User: The target is the putative bacitracin ABC transporter ATP-binding protein BcrA, from Peptoniphilaceae.

Target sequence: MIIETRNLNKKFGNFQALKNLNLNIEEGNIYGLVGPNGAGKSTLLKILAGHINKSDGTLKIFEKESQEDLNKARSQMGFLIENAAFYDYMTGKQNLIYIAKLKGLDPKNEDIWDLCKTFKIDDSLNKKVKSYSTGMKQRLGMVAATMNRPKILVLDEPINGLDPQGIVELRNFIKKINLEWSTSIIISSHILSELSVVANKFAFIKKGELIEEISLEKLHEKSKRYYELEFEDPDLKKALPILEENKFTEDYKVKNDSFVEVYNEVDIKKLQELLGKNGIFLKSYKKNEGNLEDYYVNLMEEK

Starting minibinder: MSELERRVAEMMEKENAEYEKIDKEAKEAEKTDPELAKRLRKLLDERAEEAFKAVMKFIDDFNAKHQ

Here is the predicted structure of the unmutated complex.
Amino acid sequence: MIIETRNLNKKFGNFQALKNLNLNIEEGNIYGLVGPNGAGKSTLLKILAGHINKSDGTLKIFEKESQEDLNKARSQMGFLIENAAFYDYMTGKQNLIYIAKLKGLDPKNEDIWDLCKTFKIDDSLNKKVKSYSTGMKQRLGMVAATMNRPKILVLDEPINGLDPQGIVELRNFIKKINLEWSTSIIISSHILSELSVVANKFAFIKKGELIEEISLEKLHEKSKRYYELEFEDPDLKKALPILEENKFTEDYKVKNDSFVEVYNEVDIKKLQELLGKNGIFLKSYKKNEGNLEDYYVNLMEEK
Amino acid sequence: MSELERRVAEMMEKENAEYEKIDKEAKEAEKTDPELAKRLRKLLDERAEEAFKAVMKFIDDFNAKHQ
């Protein structure tokens, strides 16, 4: 485990933001932290960064928990938490220069400036950050967070405020450094579908508590895939007994007089052949990959 | 390093607050006194450059004491 929490608690006065949180983050993963706004995601990430202190419980990074060891670990990490704390009245370049110096890096190192090209912020470096859009500030923040080639990258709602092209570029970069730098990544969002494209493991958090830790593979298994079969009325009534007898409809739901949803795997070609022998024809069929958001919403409502 | 980062963040926050005040005055002056607005904008640029130099010097001085 590269990050582990045990009974992690955080209070702000009478408000308990984290409640005995137990997380296990493995090396080499892209780990999605998902939950509604106010669930404790940013609180957790700020504790990882050392921006705020835990109230109780343990935090280990690289299997170490002393304050000295955590500070050393954080020097090998990158953070994009909150909107980036750039000095708005300096240029993007000036901001990156002083941040590089803070991290003990040589500002003349071309790797930093090559990252600017990768994030398509290089043409804006001579402009004051005050003139930057939210997306431009996020791109600059990603350069600042990754210039030290971190072992762990922590991103709080990094997709929020990006245009569609920016979202694609961010996802591609995350996959690239995970593969090429072996960077482990923690990325938060309040929208599961934003993370399911890039993350391979998830923690669902609500009201400061861990609801579930789950792999992408198991998440898909629990999000029921199905086939939607459409019949001309009244053919569904005729078709259903035939399909049941031949085990095409082991797990299904009739939606109305014309539609049935089948949740088991279906050989559509054989199904159409069977129905054709009985003079019954599908009007249409469609395979639905399942709905991760519905699973997520239902899980969050039960707790 | 954490102490250095905290100290620099405090310098940035203080300077940002002062810059915001001057920028607000410049915007208000744009309607009634364009020459004042122009001078205030020049002051903003000069102050930003001085702040950058001050941060760079502070980092260098801090590192020299804690080498």
């Amino acid at each position: 485990m590269i990050i582990e929490t045990r009974n992690l608690n955080k209070k702000f006065g009478n408000f308990q933001a984290l409640k005995n949180l137990n997380l296990n983050i493995e090396e080499g993963n892209i780990y999605g932290l998902v939950g509604p706004n106010g669930a404790g995601k940013s609180t957790l990430l700020k504790i990882l960064a050392g921006h705020i202190n835990k109230s109780d419980g343990t935090l280990k990074i690289f299997e170490k928990e002393s304050q000295e060891d955590l500070n050393k670990a954080r020097s090998q990490m990158g953070f994009l938490i909150e909107n980036a704390a750039f000095y708005d009245y300096m240029t993007g370049k000036q901001n990156l220069i002083y941040i590089a110096k803070l991290k003990g890096l040589d500002p003349k190192n071309e790797d930093i400036w090559d990252l600017c090209k990768t994030f398509k912020i290089d043409d804006s470096l001579n402009k004051k950050v005050k003139s930057y859009s939210t997306g431009m500030k996020q791109r600059l923040g990603m350069v600042a967070a990754t210039m030290n080639r971190p072992k762990i990258l922590v991103l709080d709602e990094p997709i929020n405020g990006l245009d569609p092209q920016g979202i694609v570029e961010l996802r591609n970069f995350i996959k690239k450094i995970n593969l090429e730098w072996s960077t482990s990544i923690i990325i938060s969002s309040h929208i599961l579908s934003e993370l399911s494209v890039v993350a391979n493991k998830f923690a669902f958090i609500k009201k400061g508590e861990l609801i579930e830790e789950i792999s992408l593979e198991k998440l898909h298994e629990k999000s029921k895939r199905y086939y939607e079969l459409e019949f001309e009325d009244p053919d569904l009534k005729k078709a259903l007994p035939i399909l049941e007898e031949n085990k095409f409809t082991e797990d299904y739901k009739v939606k109305n007089d014309s539609f049935v949803e089948v949740y088991n795997e279906v050989d559509i070609k054989k199904l159409q052949e069977l129905l054709g022998k009985n003079g019954i024809f599908l009007k249409s069929y469609k395979k639905n990959e399942g709905n991760l958001e519905d699973y997520y919403v239902n899980l969050m409502e039960e707790k | 390093m954490s102490e250095l980062e905290r100290r620099v963040a405090e310098m940035m926050e203080k300077e940002n607050a002062e810059y915001e005040k001057i920028d607000k005055e410049a915007k208000e002056a744009e309607k009634t006194d364009p020459e004042l607005a122009k001078r205030l904008r020049k002051l903003l640029d000069e102050r930003a450059e001085e702040a950058f130099k001050a941060v760079m010097k502070f980092i260098d001085d801090f590192n020299a004491k804690h080498q």

All structures and binding outcomes here are computed rather than measured.

What happens if the binder takes N16F and A51W together?

Reply: Predicted binding is reduced, so the starting design remains the template, the best design so far. In binder helix 1, Phe16 rests against target Tyr89, as Asn16 does. In helix 2, Ala51 only grazes target Met90, while Trp51 reaches Tyr89. Binder Met56 also loses contact with target Ile97. The added bulk may disturb the fit, but neither mutation can be blamed separately.

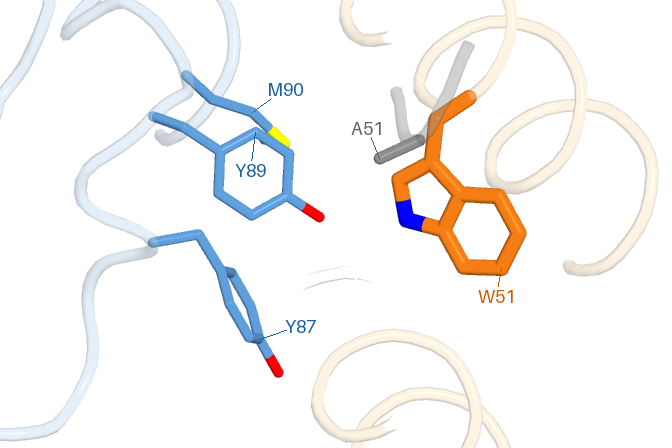
A51W near target Tyr87, Tyr89 and Met90, with the old side chain gray, the new one orange and target residues blue. Here and below, any dashes link polar atoms that lie close in one sampled model; only those that persist from model to model count as bonds in the text.

User: What does D60W do?

Reply: It gives a predicted loss. Asp60, in binder helix 2, forms a salt bridge with target Lys101, whereas tryptophan finds no lasting partner. Losing the charge pair probably explains the result, and Asp60 stays.

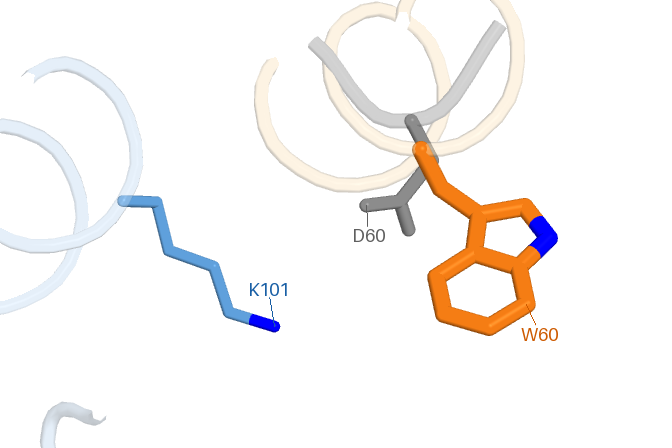
D60W beside target Lys101.

User: And F52S?

Reply: This variant is expected to be a weaker binder. Phe52, in binder helix 2, lies against target Met90, Gln94 and Ile97. Serine keeps only Met90 and seems too small and polar to cover this patch. A new contact between binder Ile59 and target Tyr98 does not compensate, so the template keeps Phe52.

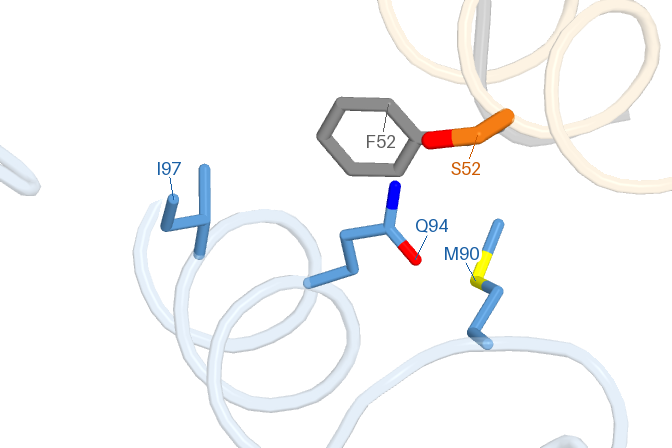
F52S with target Met90, Gln94 and Ile97.

User: How does Y19N fare?

Reply: Predicted binding is improved, and this variant becomes the template. Tyr19, in binder helix 1, touches target Tyr89 and hydrogen-bonds to target Lys128. Asparagine gives up that bond but still meets Tyr89. Binder Asp23 and Leu44 now also settle against that ring, with Asp23 adding a hydrogen bond. The smaller side chain may let its neighbors close around it.

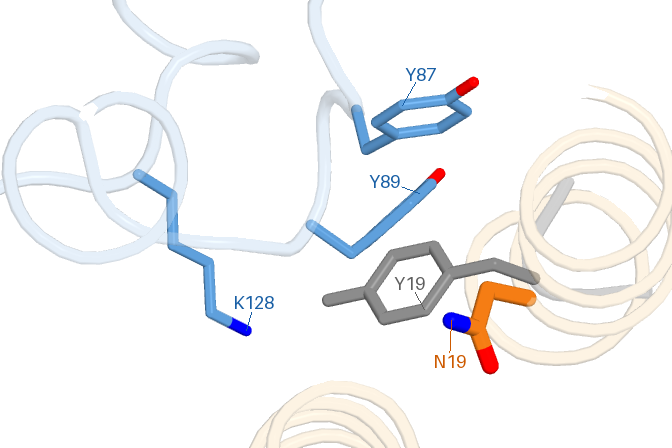
Y19N with target Tyr87, Tyr89 and Lys128.

User: What about M12R with N16W?

Reply: The pair brings a predicted gain, and both mutations enter the template. In binder helix 1, Met12 contacts target Tyr87 and Met90, while Arg12 lies along the target loop at Ala85, Phe86 and Tyr87. Binder position 16 switches from target Tyr87 to Asp88.

Elsewhere, binder Glu15 reaches target Tyr87, and binder Glu20 no longer sits near the like charge of target Asp88, although binder Asp23 loses its hydrogen bond. Broader loop coverage and less repulsion may both help, but this variant alone cannot assign the credit.

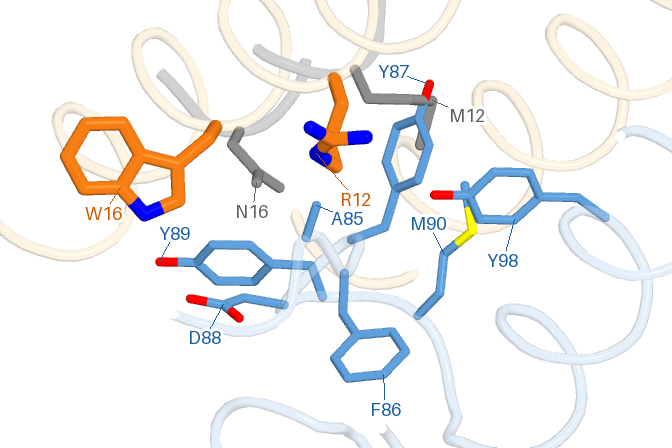
M12R and N16W with target Ala85, Phe86, Tyr87, Asp88 and Met90.

User: What if W16N puts the asparagine back?

Reply: That is expected to enhance affinity, and Asn16 is carried forward. Binder Trp16 simply leans on target Asp88. Asparagine keeps that contact and hydrogen-bonds to the backbone of target Phe86 and Asp88, while binder Asp23 regains its bond to target Tyr89. A small amide seems well suited to the loop's exposed backbone. This template differs from the Y19N variant only by M12R, so Arg12 gives a predicted gain in its own right.

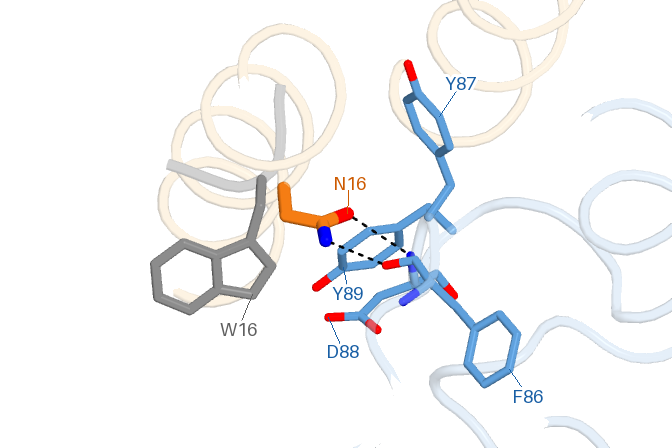
W16N with target Phe86, Tyr87, Asp88 and Tyr89.

User: How do M1W and I59W do together?

Reply: They cause a large predicted loss and are dropped. Met1, at the binder's tip, touches target His51 and shares a backbone hydrogen bond with target Gly50, whereas Trp1 merely brushes target Asn71. In binder helix 2, Ile59 meets target Tyr98, Lys101 and Leu102, but Trp59 retains only Leu102. Binder Leu4 and Glu5 also come away from target Leu102, and binder Val8 from target Tyr98. Either large ring, or both, may pry this end loose.

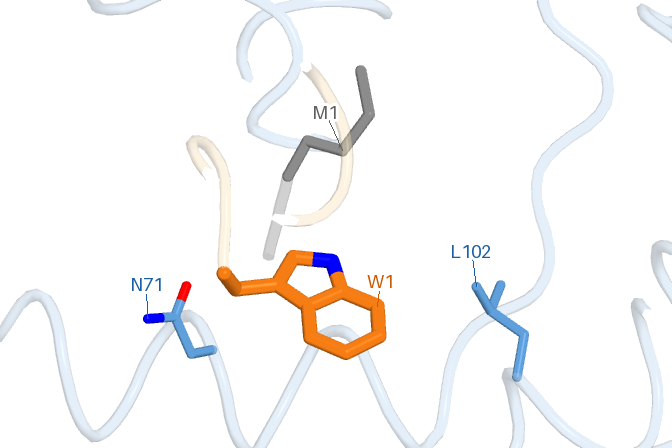
M1W with target Asn71 and Leu102, the old binder overlaid on the new pose.

User: What does A51W do by itself?

Reply: It is expected to reduce affinity, so Ala51 stays. The binder's alanine scarcely reaches target Tyr87 and Met90, while tryptophan presses against both and Tyr98. Binder Arg12, Glu15 and Asn19 gain hydrogen bonds to the target loop, and binder Glu20 loses its bond to target Tyr89. These contacts do not readily explain the loss.

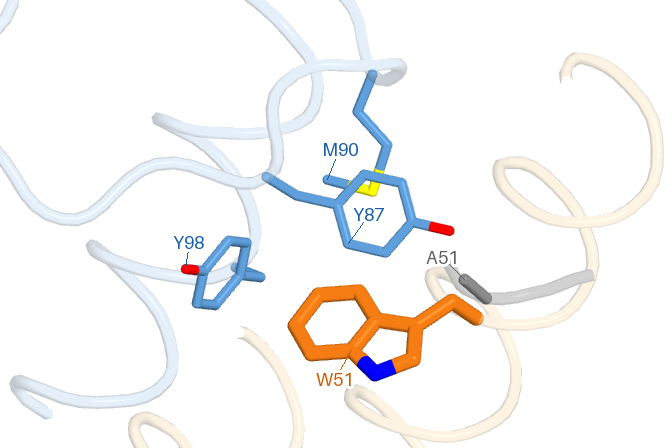
A51W with target Tyr87, Met90 and Tyr98.

User: And V55R?

Reply: Predicted binding is reduced, and the template keeps valine. Val55, in binder helix 2, sits against target Tyr98, while arginine contacts target Tyr87 instead. A compact nonpolar side chain probably suits this aromatic surface better than a long, charged one.

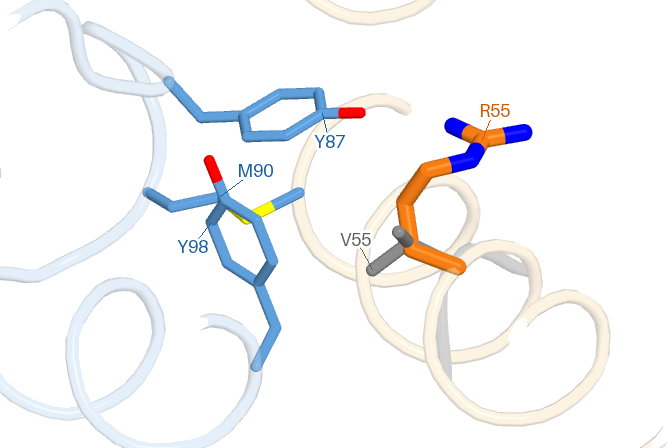
V55R with target Tyr87, Met90 and Tyr98.

User: What comes of M1Q plus N16K?

Reply: The result is a predicted loss, so neither is kept. Binder Gln1 hydrogen-bonds to the backbone of target Leu102, replacing methionine's contacts with target Gly50 and His51. Binder Lys16 has no stable partner, forfeiting asparagine's backbone bonds. Binder Glu20 loses its links to target Tyr89 and Lys130, and binder Asp23 takes over the Lys130 salt bridge. The missing hydrogen bonds are a plausible cause, though the mutations' effects cannot be separated.

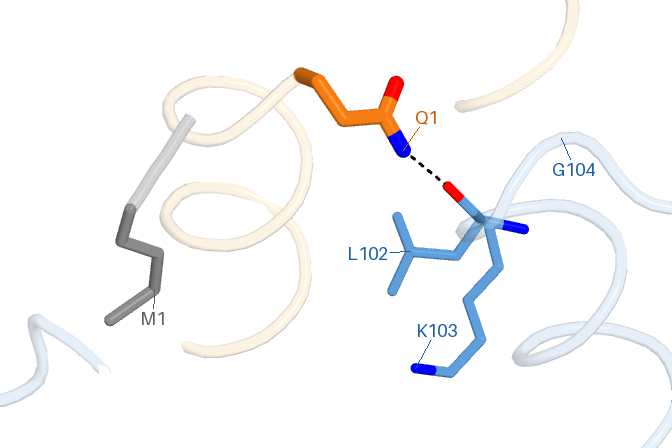
M1Q with target Leu102, Lys103 and Gly104, the old binder overlaid on the new pose.

User: How about E15D?

Reply: Predicted binding is essentially unchanged. Either acid at this position in binder helix 1 touches target Tyr87, suggesting that the extra length matters little. The template retains Glu15.

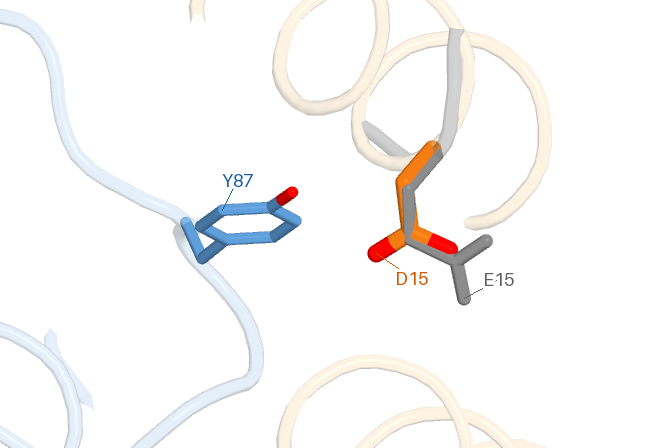
E15D beside target Tyr87.

User: What is the effect of R12W?

Reply: This variant is expected to be a much weaker binder, so Arg12 stays. Tryptophan keeps target Tyr87 but trades Ala85 and Phe86 for Met90 and Tyr98. Binder Met1, Val8 and Glu15 lose contact with target His51, Leu102 and Tyr87, respectively. New links from binder Glu20 to target Tyr89 and binder Asp23 to target Lys130 do not make up for this. Flexible arginine may follow the loop where a rigid ring shifts helix 1.

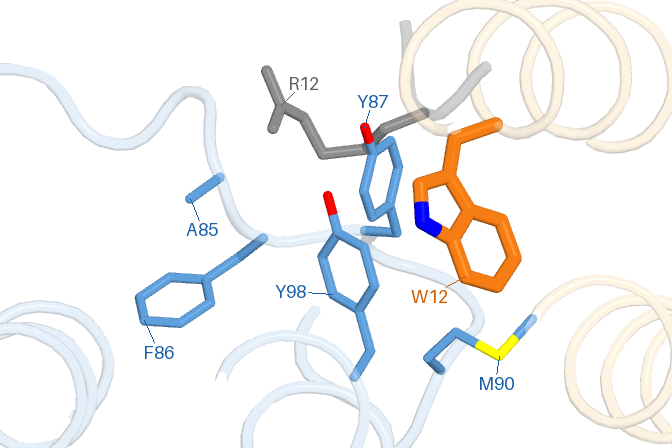
R12W with target Ala85, Phe86, Tyr87, Met90 and Tyr98.

User: And F52Y?

Reply: Expected affinity is about the same, and Phe52 remains. Binder Tyr52 still covers target Met90 and Gln94, though no longer Ile97. Alongside the serine result, this suggests that a large ring matters here and an added hydroxyl is tolerated.

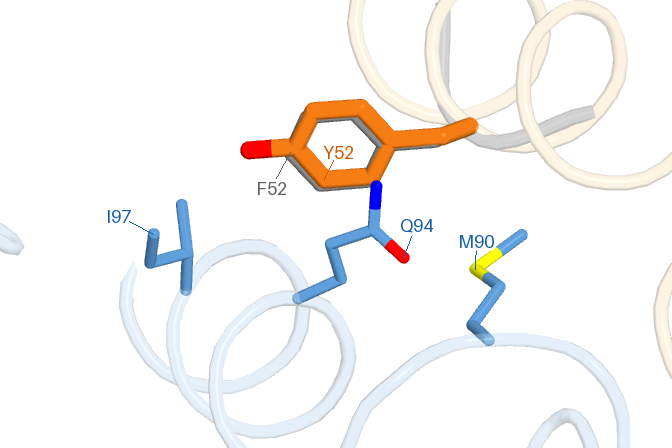
F52Y with target Met90, Gln94 and Ile97.

User: What happens with D23Y and D60L?

Reply: There is no clear predicted gain or loss, so the template stands. In binder helix 1, Tyr23 lacks aspartate's hydrogen bond to target Tyr89 but rests against both that ring and target Lys130. Binder Leu60 gives up the salt bridge to target Lys101 and finds no steady replacement. Opposing effects could be cancelling, but neither mutation appears alone.

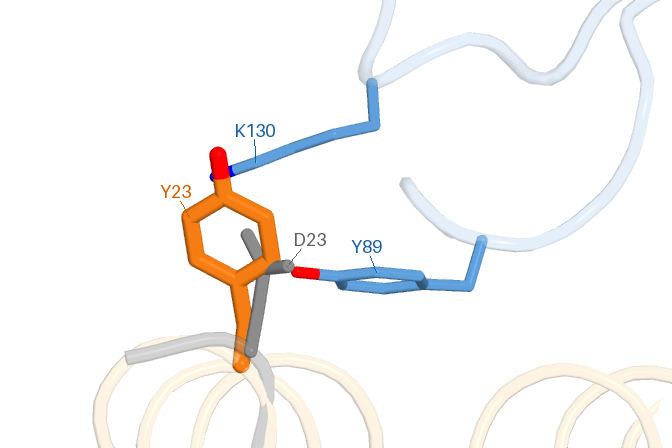
D23Y with target Tyr89 and Lys130.

User: What about E49D with I59M?

Reply: Predicted binding stays roughly level, and neither is adopted. In binder helix 2, Glu49 hydrogen-bonds to target Gln94, which the shorter aspartate hardly reaches. Binder Met59 preserves isoleucine's contacts with target Tyr98, Lys101 and Leu102. The hydrogen bond may contribute little, or methionine may offset its loss.

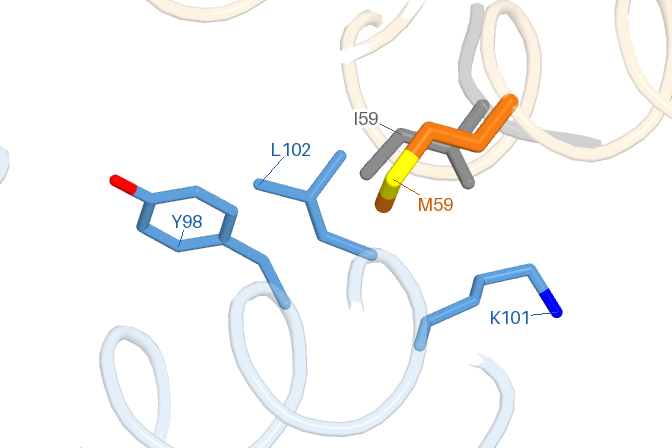
I59M with target Tyr98, Lys101 and Leu102.

User: Which design is best overall, and what does this target want?

Reply: The template carrying M12R and Y19N ranks best. Its predicted binding is far better than the starting design's, and its interface is modelled with confidence.

Final sequence: MSELERRVAEMREKENAENEKIDKEAKEAEKTDPELAKRLRKLLDERAEEAFKAVMKFIDDFNAKHQ

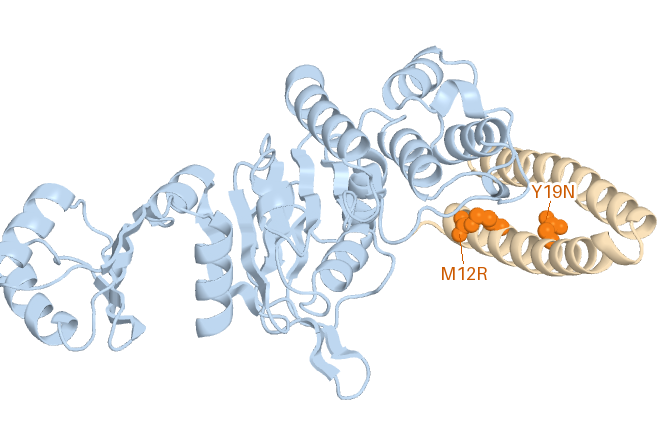
The whole final complex, with the target pale blue, the binder pale orange and side chains that differ from the start as orange spheres.

Along the target loop from Ala85 to Tyr89, the predictions favor polar residues on binder helix 1: a long, flexible Arg12, an Asn16 that bonds to the backbone, and a compact Asn19. Binder Glu20, Asp23, Leu44 and Ala48 help surround target Tyr89.

Against target Met90 and the helix from Gln94 to Leu102, they favor a largely nonpolar binder face: phenylalanine or tyrosine at 52 and a compact Val55, alongside Leu4, Val8, Met56 and Ile59. Binder Glu20, Asp45 and Asp60 pair with target Lys130, Lys128 and Lys101, respectively, though of these only Asp60 is probed by mutation.

The predictions disfavor tryptophan at binder positions 12, 16, 51 and 60, serine at 52 and arginine at 55. The pairs M1W with I59W and M1Q with N16K also give predicted losses. Overall, they favor side chains matched to the local shape and polarity over added bulk.